Questions and answers on a nanobody against a Paracoccus response regulator

The binder covers a largely greasy surface on its target, a response regulator from Paracoccus, where several helices meet a polar loop. Response regulators are bacterial signalling proteins, typically switched by phosphorylation.

Target sequence: MRILVVEDEFLIAEQLSRDISNLGDTVIGPFSDIGDAMCSLTSADADAAILDVRLGAQTSFCIADQLSLQEVPFVFLTGYTVRDVPDRFSQTVIHAKPSPTRSLLLQLHAQRLRFGDADGVQEVMVDMLSYVRLVASDAAAAERLVERVMLQAIRAIEGDAVTGTLRGLMIALMDHEIARNLSRHFH

Starting nanobody: EVQLVESGGGLVQPGGSLRLSCAASGRNFDIFIVGWFRQAPGKGRELVASILVALGSTYYPDSVEGRFTISRDNAKRMVYLQMNSLRAEDTAVYYCAALVVFPGGRPSSYWGQGTQVTVSS

A model of the two together, with the target as the first chain:
Amino acid sequence: MRILVVEDEFLIAEQLSRDISNLGDTVIGPFSDIGDAMCSLTSADADAAILDVRLGAQTSFCIADQLSLQEVPFVFLTGYTVRDVPDRFSQTVIHAKPSPTRSLLLQLHAQRLRFGDADGVQEVMVDMLSYVRLVASDAAAAERLVERVMLQAIRAIEGDAVTGTLRGLMIALMDHEIARNLSRHFH
Amino acid sequence: EVQLVESGGGLVQPGGSLRLSCAASGRNFDIFIVGWFRQAPGKGRELVASILVALGSTYYPDSVEGRFTISRDNAKRMVYLQMNSLRAEDTAVYYCAALVVFPGGRPSSYWGQGTQVTVSS
């Protein structure tokens, strides 16, 4: 995914950017300035965002409002209490600083997998693989999880028990495998 | 509508080889997974190979590992099963089956009618 990062603290922004890239996503930014971040949104190419609540004397809430209008998922990252965030964002996940970058990406990838609007085979598989790689502790665990999900999808053919959408089917099979064999796939 | 048609079955001696083909026809669908299954007389149907078509990932049970190879040609909508070092216990009717996806992300499953493979000296 292409991840918009809005954060004015240089060391935090650099660590987020490094971690996002190392975990296989792409950074848009990082931006320390609301104007620069808002300009990037006119291209409509961000898949998700990580927003610091405070940017100097200003807040990122106008950026969050624009992302909401574009239906782009985002999370807040804050050093302050949750009471500083307006009620219109009550459904938005808020992470306290410091938070592991993997945890932020897991939340964003989970939202894309469950609420993504693209229903083609390739789009669903990309979203699933992107999520599985963040859930699993290593590449071998990720491969085992995918293999088990694939085998369960084959068994759905045998049983003629295929209903709903491909995205819904893959989520159900993945959730089942995660629940059944947690120690085999991740720590 | 989607149709799956198998071909390439026949009589072969032990140690011989056969190549099965599965042709998918129809419009407005993507193939997600294809599996080859077999059913011997008096036995249940068993999976012998599968391929996740988008990624090319394959699976084989231990009974056929190293002897059977599944492959695909996406442009022709063909899936193949290369069967080498055939044994008498490989004698069965072989079926291809697919999970396909229609517009709107709607999955559906289809089966071929089967092709007989007989391994006999």
């Amino acid at each position: 995914m292409r991840i918009l990062v809005v954060e004015d603290e240089f060391l935090i922004a650099e660590q987020l950017s490094r971690d996002i890239s190392n975990l296989g996503d792409t950074v848009i930014g990082p931006f320390s300035d609301i104007g620069d971040a808002m300009c990037s949104l006119t291209s409509a190419d961000a898949d998700a965002a990580i927003l610091d609540v405070r940017l100097g004397a200003q807040t990122s809430f106008c950026i969050a409002d624009q992302l909401s209008l574009q239906e782009v998922p985002f999370v807040f990252l804050t050093g302050y209490t949750v009471r500083d965030v307006p009620d219109r964002f009550s459904q938005t996940v808020i992470h306290a600083k410091p938070s592991p970058t993997r945890s932020l990406l897991l939340q964003l990838h989970a939202q894309r997998l469950r609420f993504g609007d693209a229903d083609g085979v390739q789009e669903v598989m990309v979203d699933m693989l992107s999520y599985v790689r963040l859930v699993a502790s290593d590449a071998a665990a990720a491969e085992r999880l995918v293999e088990r999900v694939m085998l369960q999808a084959i068994r759905a053919i045998e049983g003629d028990a295929v209903t709903g959408t491909l995205r819904g089917l893959m989520i159900a099979l993945m959730d089942h495998e995660i629940a059944r064999n947690l120690s085999r796939h991740f720590h | 509508e989607v149709q799956l048609v198998e071909s390439g079955g026949g009589l072969v001696q032990p140690g011989g080889s056969l190549r099965l083909s599965c042709a998918a026809s129809g419009r407005n669908f993507d193939i997600f997974i294809v599996g080859w299954f077999r059913q011997a007389p008096g036995k249940g149907r068993e999976l012998v190979a599968s391929i996740l078509v988008a990624l090319g990932s394959t699976y084989y049970p231990d009974s056929v590992e190293g002897r059977f190879t599944i492959s695909r040609d996406n442009a022709k909508r063909m899936v193949y099963l290369q069967m080498n070092s055939l044994r008498a216990e490989d004698t069965a009717v072989y079926y291809c089956a697919a999970l396909v996806v229609f517009p709107g992300g709607r999955p559906s499953s289809y089966w071929g009618q089967g092709t007989q493979v007989t391994v006999s000296s």

Residues are numbered sequentially along each chain shown, not by an antibody scheme. The target's helices offer V121, M125, L129, M150, I154, I157, L166 and M170, and the loop runs through V162, G164 and T165. On the starting binder, F32 (CDR1) sits among V121, M125, L166 and M170, and I33 (CDR1) meets I154. In CDR3, L99 touches I157 and V162, while G105 makes a backbone hydrogen bond with L166. Structures and outcomes alike are computed, resting on how a structure prediction model rates each interface; nothing here is measured. Each candidate carries mutations on the current lead, at first the starting design, and replaces it only if predicted to be better.

1. Should I expect G56D/P107V to boost binding? Yes, a large boost is predicted, and the candidate becomes the current lead. Residue 56, in CDR2, has no steady target contact before or after. In CDR3, V107 keeps P107's contacts with V162, T165 and L166 and adds a backbone hydrogen bond with G164. Proline's ring limits backbone hydrogen bonding, so valine may help by relieving that limit, though the pair was tested together.

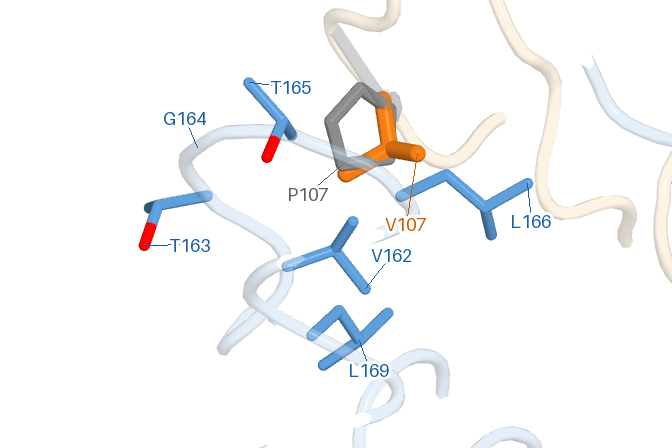
P107V near V162, G164, T165 and L166, with the old side chain gray, the new one orange and the target's residues blue. These views use one predicted model apiece and draw its polar contacts as dashes; the text follows the consensus of the predictions, so the two can differ.

2. I'd welcome your opinion on whether G35R/L52M pushes the affinity of the binder up or down. Down, by a large predicted margin, so the lead stays. G35 (CDR1) lies close to I154, and L52 (CDR2) rests against M150. The model cannot place the variant reliably, so new contacts cannot be read. Arginine is big and charged where glycine faced a greasy residue, which may be the trouble, but L52M could contribute.

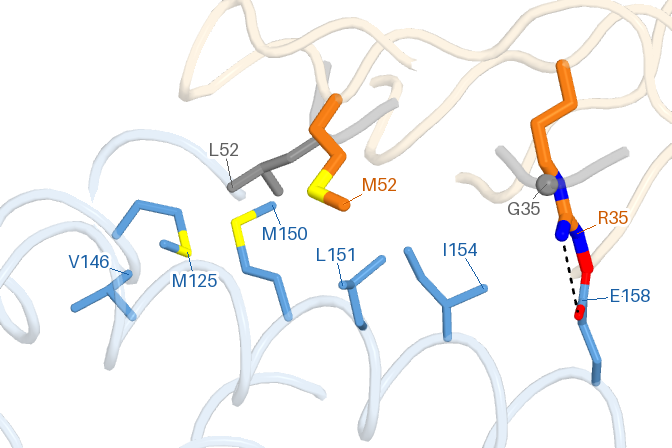
G35R and L52M near M150, I154 and E158.

3. True or false: relative to the current lead, S50V/A98L would favor binding to the target. False; predicted binding is about unchanged, and neither mutation is kept. V50 (CDR2) still touches I154, as S50 did. A98 (CDR3) only grazed I157, and L98 has no steady contact. Nearby, L52 gains L151 while I33 loses I154, so small gains and losses may simply offset each other.

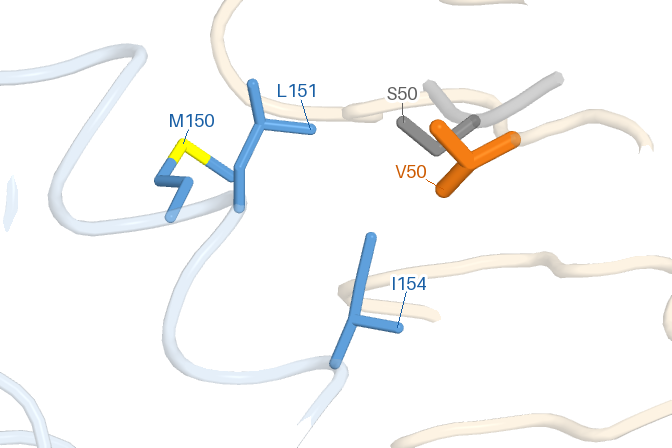
S50V near M150, L151 and I154.

4. Comment on whether S57E/V107A favours or disfavours binding to the target. It strongly disfavours binding, by prediction, and the lead stands. A107 keeps the backbone bond with G164 and the contact with L166, but loses V162 and T165. Alanine's smaller side chain probably fills this spot less well. S57 (CDR2) only brushed M150, and E57 has no steady contact, yet its added charge cannot be ruled out as a cause.

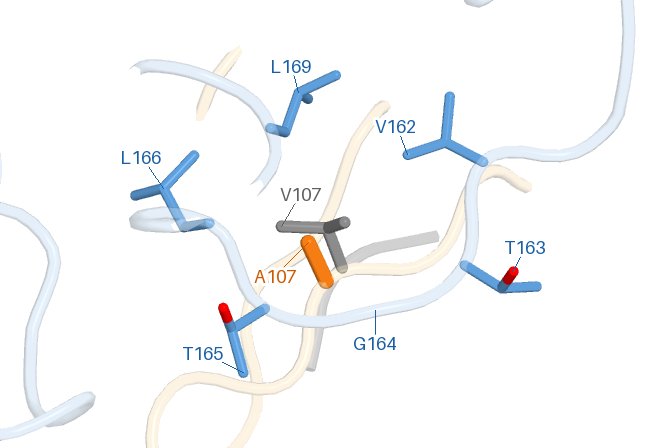
V107A near V162, G164, T165 and L166.

5. Would L99W/S109D leave the binder binding the target any differently from the current lead? Yes, more weakly, by a plain predicted margin, so it is set aside. In the lead, both CDR3 residues touch I157 and V162. In the candidate the whole pose changes: W99 meets L182 and F186, and D109 sits near H185. Tryptophan's bulk or aspartate's charge may be unwelcome at the original site; the pair doesn't say which.

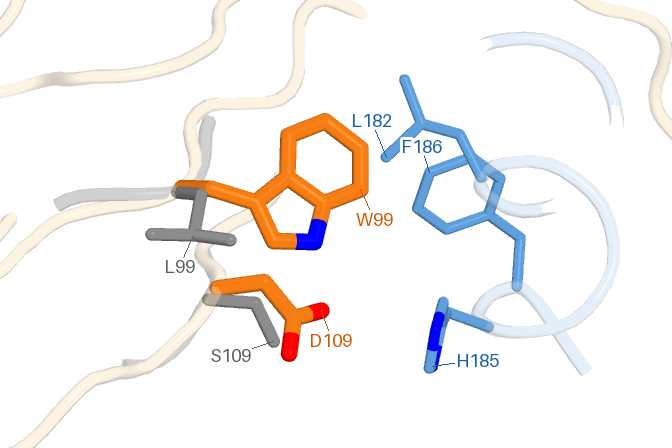
L99W and S109D near L182, H185 and F186, with the old binder laid onto the new pose.

6. True or false: D56G/F102Y makes the binder a weaker binder of the target. False; its predicted binding barely shifts, and the lead is retained. Residue 56 returns to its original glycine, and F102 (CDR3) gains a hydroxyl as tyrosine. Neither position has a steady target contact before or after, which fits the flat result. It also hints that G56D contributed little to the first candidate's gain.

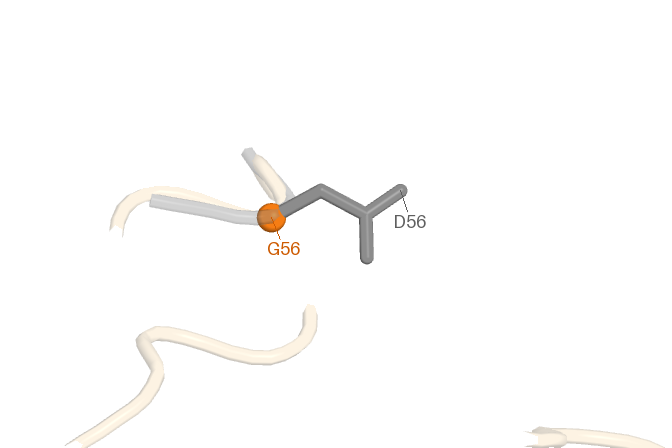
D56G, with no target residue close enough to be drawn.

7. Should I expect S50L/G104S to boost binding? No, expect a large decline, according to the model; the lead holds. L50 still touches I154, though I33 loses it. S104 (CDR3) stays near D119 but leaves T165. Meanwhile the W111 side chain gains a hydrogen bond to the backbone of I157. These modest changes don't explain so large a drop, and the pair leaves the blame unassigned.

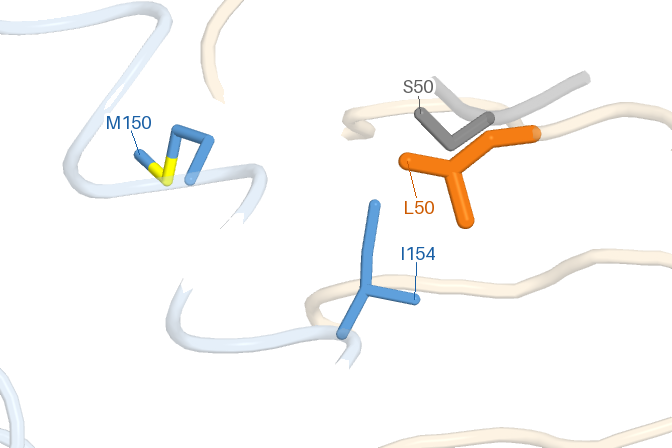
S50L near M150 and I154.

8. I'd welcome your opinion on whether F32W/Y59V pushes the affinity of the binder up or down. Down, and far down, in the prediction, so neither is adopted. F32 sits among V121, M125, L166 and M170, while Y59 (CDR2) touches E147 and L151. The candidate has no dependable modelled pose. Tryptophan may be too large for the space phenylalanine fills, but losing tyrosine's ring at 59 could matter too.

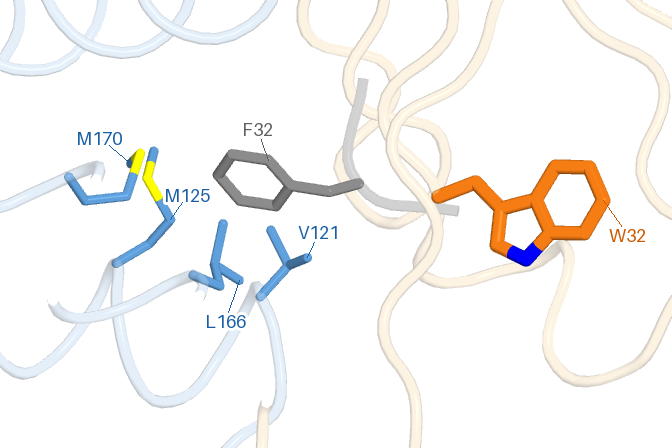
F32W near V121, M125, L166 and M170.

9. True or false: relative to the current lead, G104P/S109P would favor binding to the target. False; predicted binding is essentially unaffected, and the lead carries on. P109 keeps the contacts with I157 and V162. P104 stays near D119 and shifts from T165 towards G120. L99 gains A153, while F32 loses V121. Proline is nonpolar, which probably suits the greasy pair beside position 109.

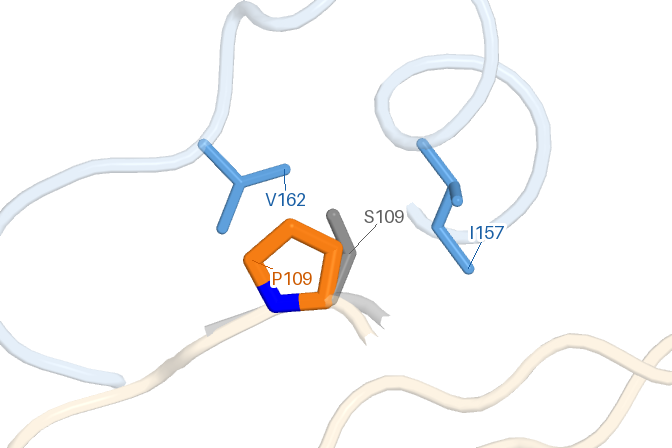
S109P near I157 and V162.

10. Comment on whether I51V/G105N favours or disfavours binding to the target. It disfavours binding, with a large predicted loss, and is not carried forward. G105's backbone bond with L166 disappears; instead, the N105 side chain bonds to the backbone of D119. I51 (CDR2) only skimmed M150, and V51 has no steady contact. The lost backbone bond is the likelier reason, since the new one evidently doesn't make up for it.

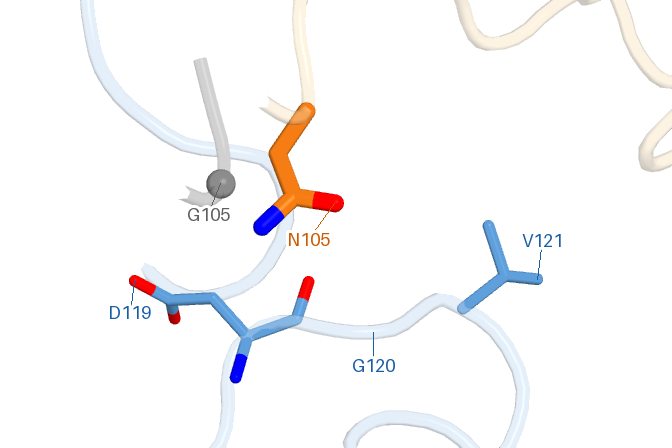
G105N near D119, G120 and V121.

11. Would L55R/G105S leave the binder binding the target any differently from the current lead? Yes, far more weakly, the model predicts, so the lead is unchanged. L55 (CDR2) touches M125 and L129, and G105 holds its backbone bond with L166. The candidate's pose is too uncertain to read. Arginine's charge is a poor match for those greasy neighbours, which may explain part of the loss, but G105S is an equally open suspect.

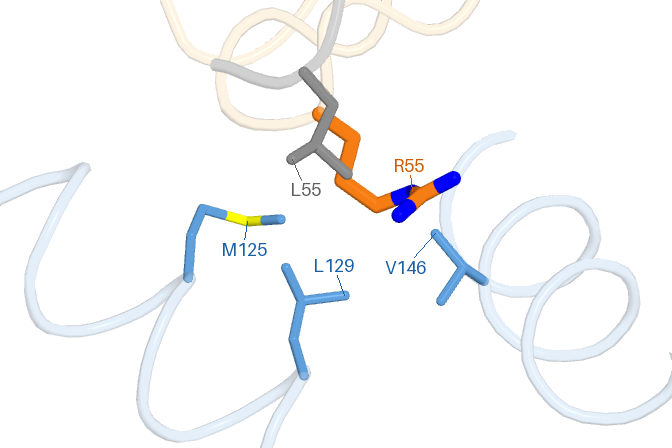
L55R near M125, L129 and V146, with the variant laid onto the earlier design's pose.

12. True or false: S50Y/R106S makes the binder a weaker binder of the target. False; predicted binding hardly moves, and the lead remains. Y50 keeps I154 and adds M150 and L151, while residue 106 (CDR3) stays loosely near G164 and T165 either way. W111 also gains a side-chain hydrogen bond to the backbone of I157. Why these extra contacts bring no predicted benefit is not clear from the model.

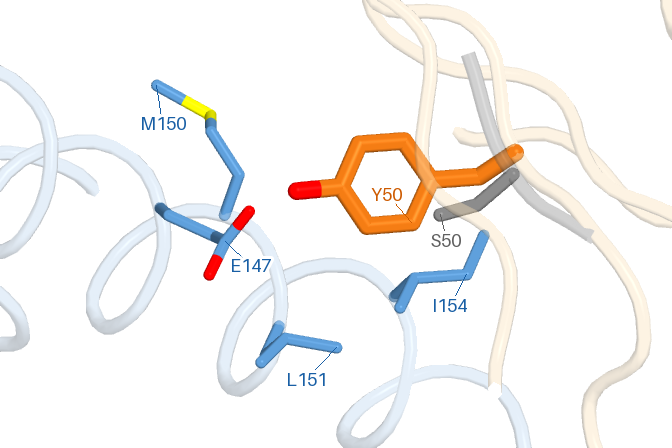
S50Y near E147, M150, L151 and I154.

13. Should I expect V107P/S109A to boost binding? No, expect a steep decline, on the model's reckoning, and the lead is kept. P107 still touches V162, T165 and L166 and reaches G164, but the backbone bond with G164 is gone. A109 keeps I157 and loses V162. The missing bond probably matters, in keeping with the first candidate, though S109A may add to the loss.

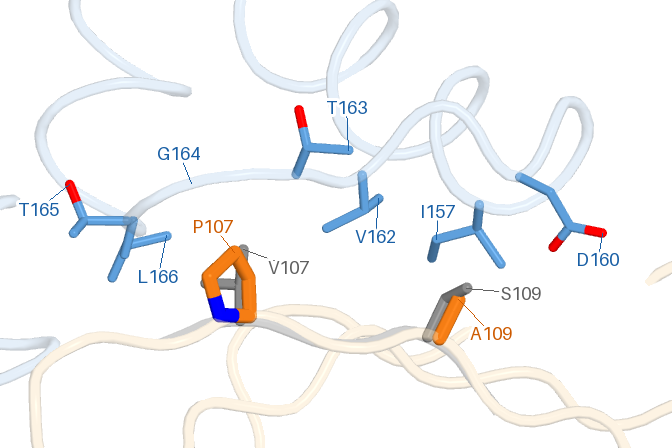
V107P and S109A near I157, V162, G164, T165 and L166.

14. I'd welcome your opinion on whether G35N/I51K pushes the affinity of the binder up or down. Neither direction, it seems; the prediction is about level, and the lead stays. N35 remains lightly placed by I154 and now I157. K51 gives up only a slight touch on M150. I33 gains I157, while F37 in the framework loses I154. Lysine may be tolerated because position 51 contributes so little contact.

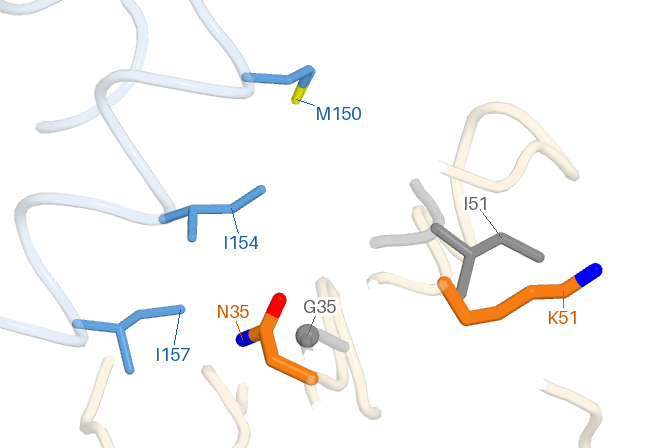
G35N and I51K near M150, I154 and I157.

15. True or false: relative to the current lead, I33W/L99M would favor binding to the target. False; it would disfavor binding by a large predicted margin, and it is dropped. I33 touches M150 and I154, and L99 touches I157 and V162. The candidate adopts another pose, where W33 hydrogen-bonds to D175 and meets I178, A179 and L182, and M99 meets L182. Tryptophan's size may prevent the original fit, but L99M is not cleared.

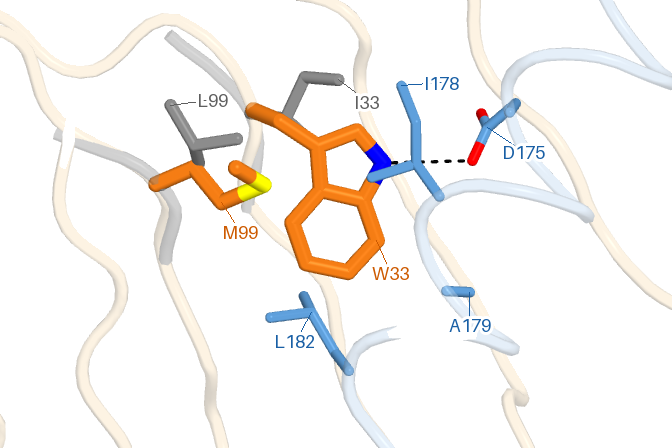
I33W and L99M near D175, I178, A179 and L182, with the old binder laid onto the new pose.

16. Comment on whether S108K/S109D favours or disfavours binding to the target. It disfavours binding heavily, by prediction, and the lead survives. S108 (CDR3) lies near V162, and S109 touches I157 and V162. No trustworthy pose emerges for the candidate. Placing charges beside these greasy residues is a plausible cause, although the two mutations cannot be separated.

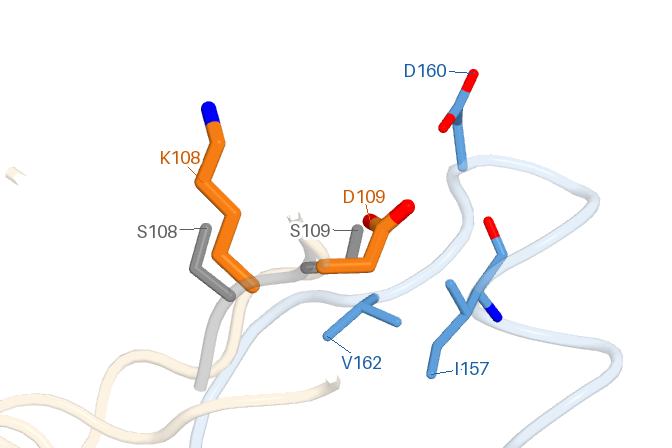
S108K and S109D near I157, D160 and V162, with the variant laid onto the earlier design's pose.

17. Would L52I/A54F leave the binder binding the target any differently from the current lead? Yes, more strongly, by a plain predicted margin, and this candidate becomes the current lead. I52 keeps the contact with M150. A54 (CDR2) only skirted V121 and M125, whereas F54 rests firmly against both and Q122. I33 also gains A153 and I157, though L55 loses L129. The larger aromatic side chain probably covers more greasy surface.

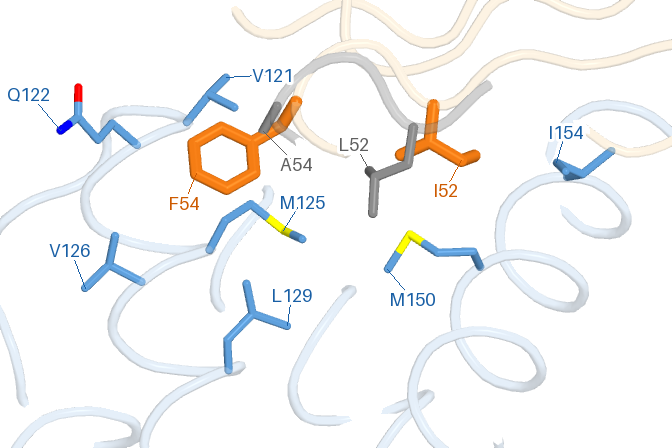
L52I and A54F near V121, Q122, M125 and M150.

18. True or false: F32K/L99Q makes the binder a weaker binder of the target. True, it becomes far weaker in the prediction, and the lead is kept. F32 now touches M150 as well as V121, M125, L166 and M170, while L99 touches I157 and V162. The candidate has no reliable pose. Both mutations put polar groups, one of them charged, in greasy surroundings, which likely explains the loss.

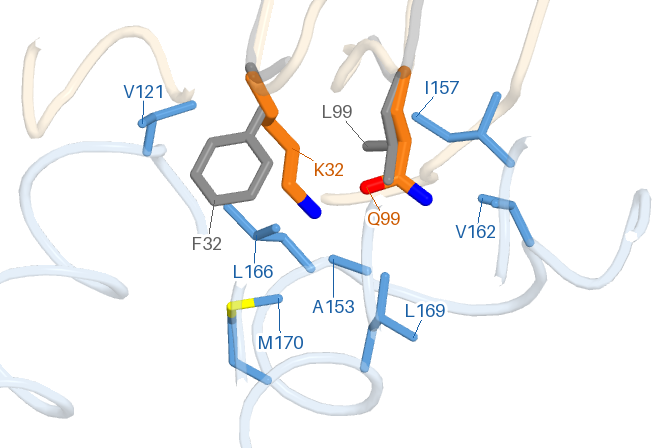
F32K and L99Q near V121, I157, V162, L166 and M170, with the variant laid onto the earlier design's pose.

The overall best is therefore the candidate with L52I/A54F added to G56D/P107V, predicted to bind far more strongly than the starting design.

Final nanobody: EVQLVESGGGLVQPGGSLRLSCAASGRNFDIFIVGWFRQAPGKGRELVASIIVFLDSTYYPDSVEGRFTISRDNAKRMVYLQMNSLRAEDTAVYYCAALVVFPGGRVSSYWGQGTQVTVSS

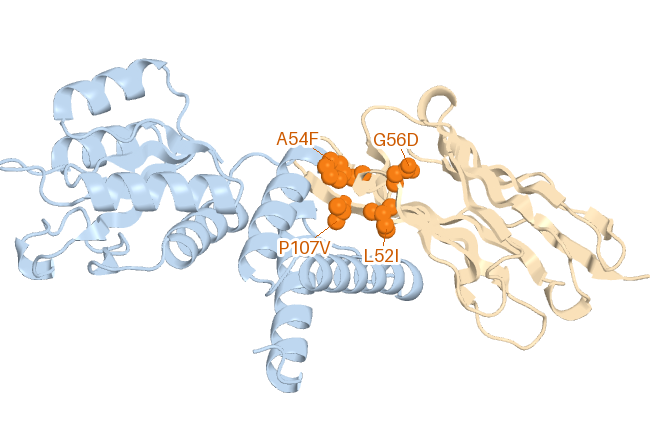
The whole final complex, target pale blue and binder pale orange, with the side chains that differ from the start as orange spheres.

So what does this target want from a binder? The predictions favor greasy side chains that fit the helices. Phenylalanine suits position 32, where tryptophan and lysine both came with large losses, and position 54, where it reaches V121, Q122 and M125. Leucine is the safest choice at 99, since tryptophan, methionine and glutamine all accompanied declines, always with a partner mutation. Isoleucine at 33 and leucine at 55 also look worth keeping, on thinner evidence.

Along the loop, valine at 107 combines greasy contact with a backbone bond to G164; alanine and proline each give up part of that and fare worse in company. Glycine at 105 keeps its backbone bond with L166, and neither asparagine nor serine did well there. At 109, serine or proline is acceptable, while aspartate is best avoided. Position 50 accepts serine, valine or tyrosine, but leucine came with a loss that remains unexplained. Charge looks risky in the greasy core, yet tolerable at the edge, as with lysine at 51. Most mutations were tested in pairs, so these are leanings, not rules.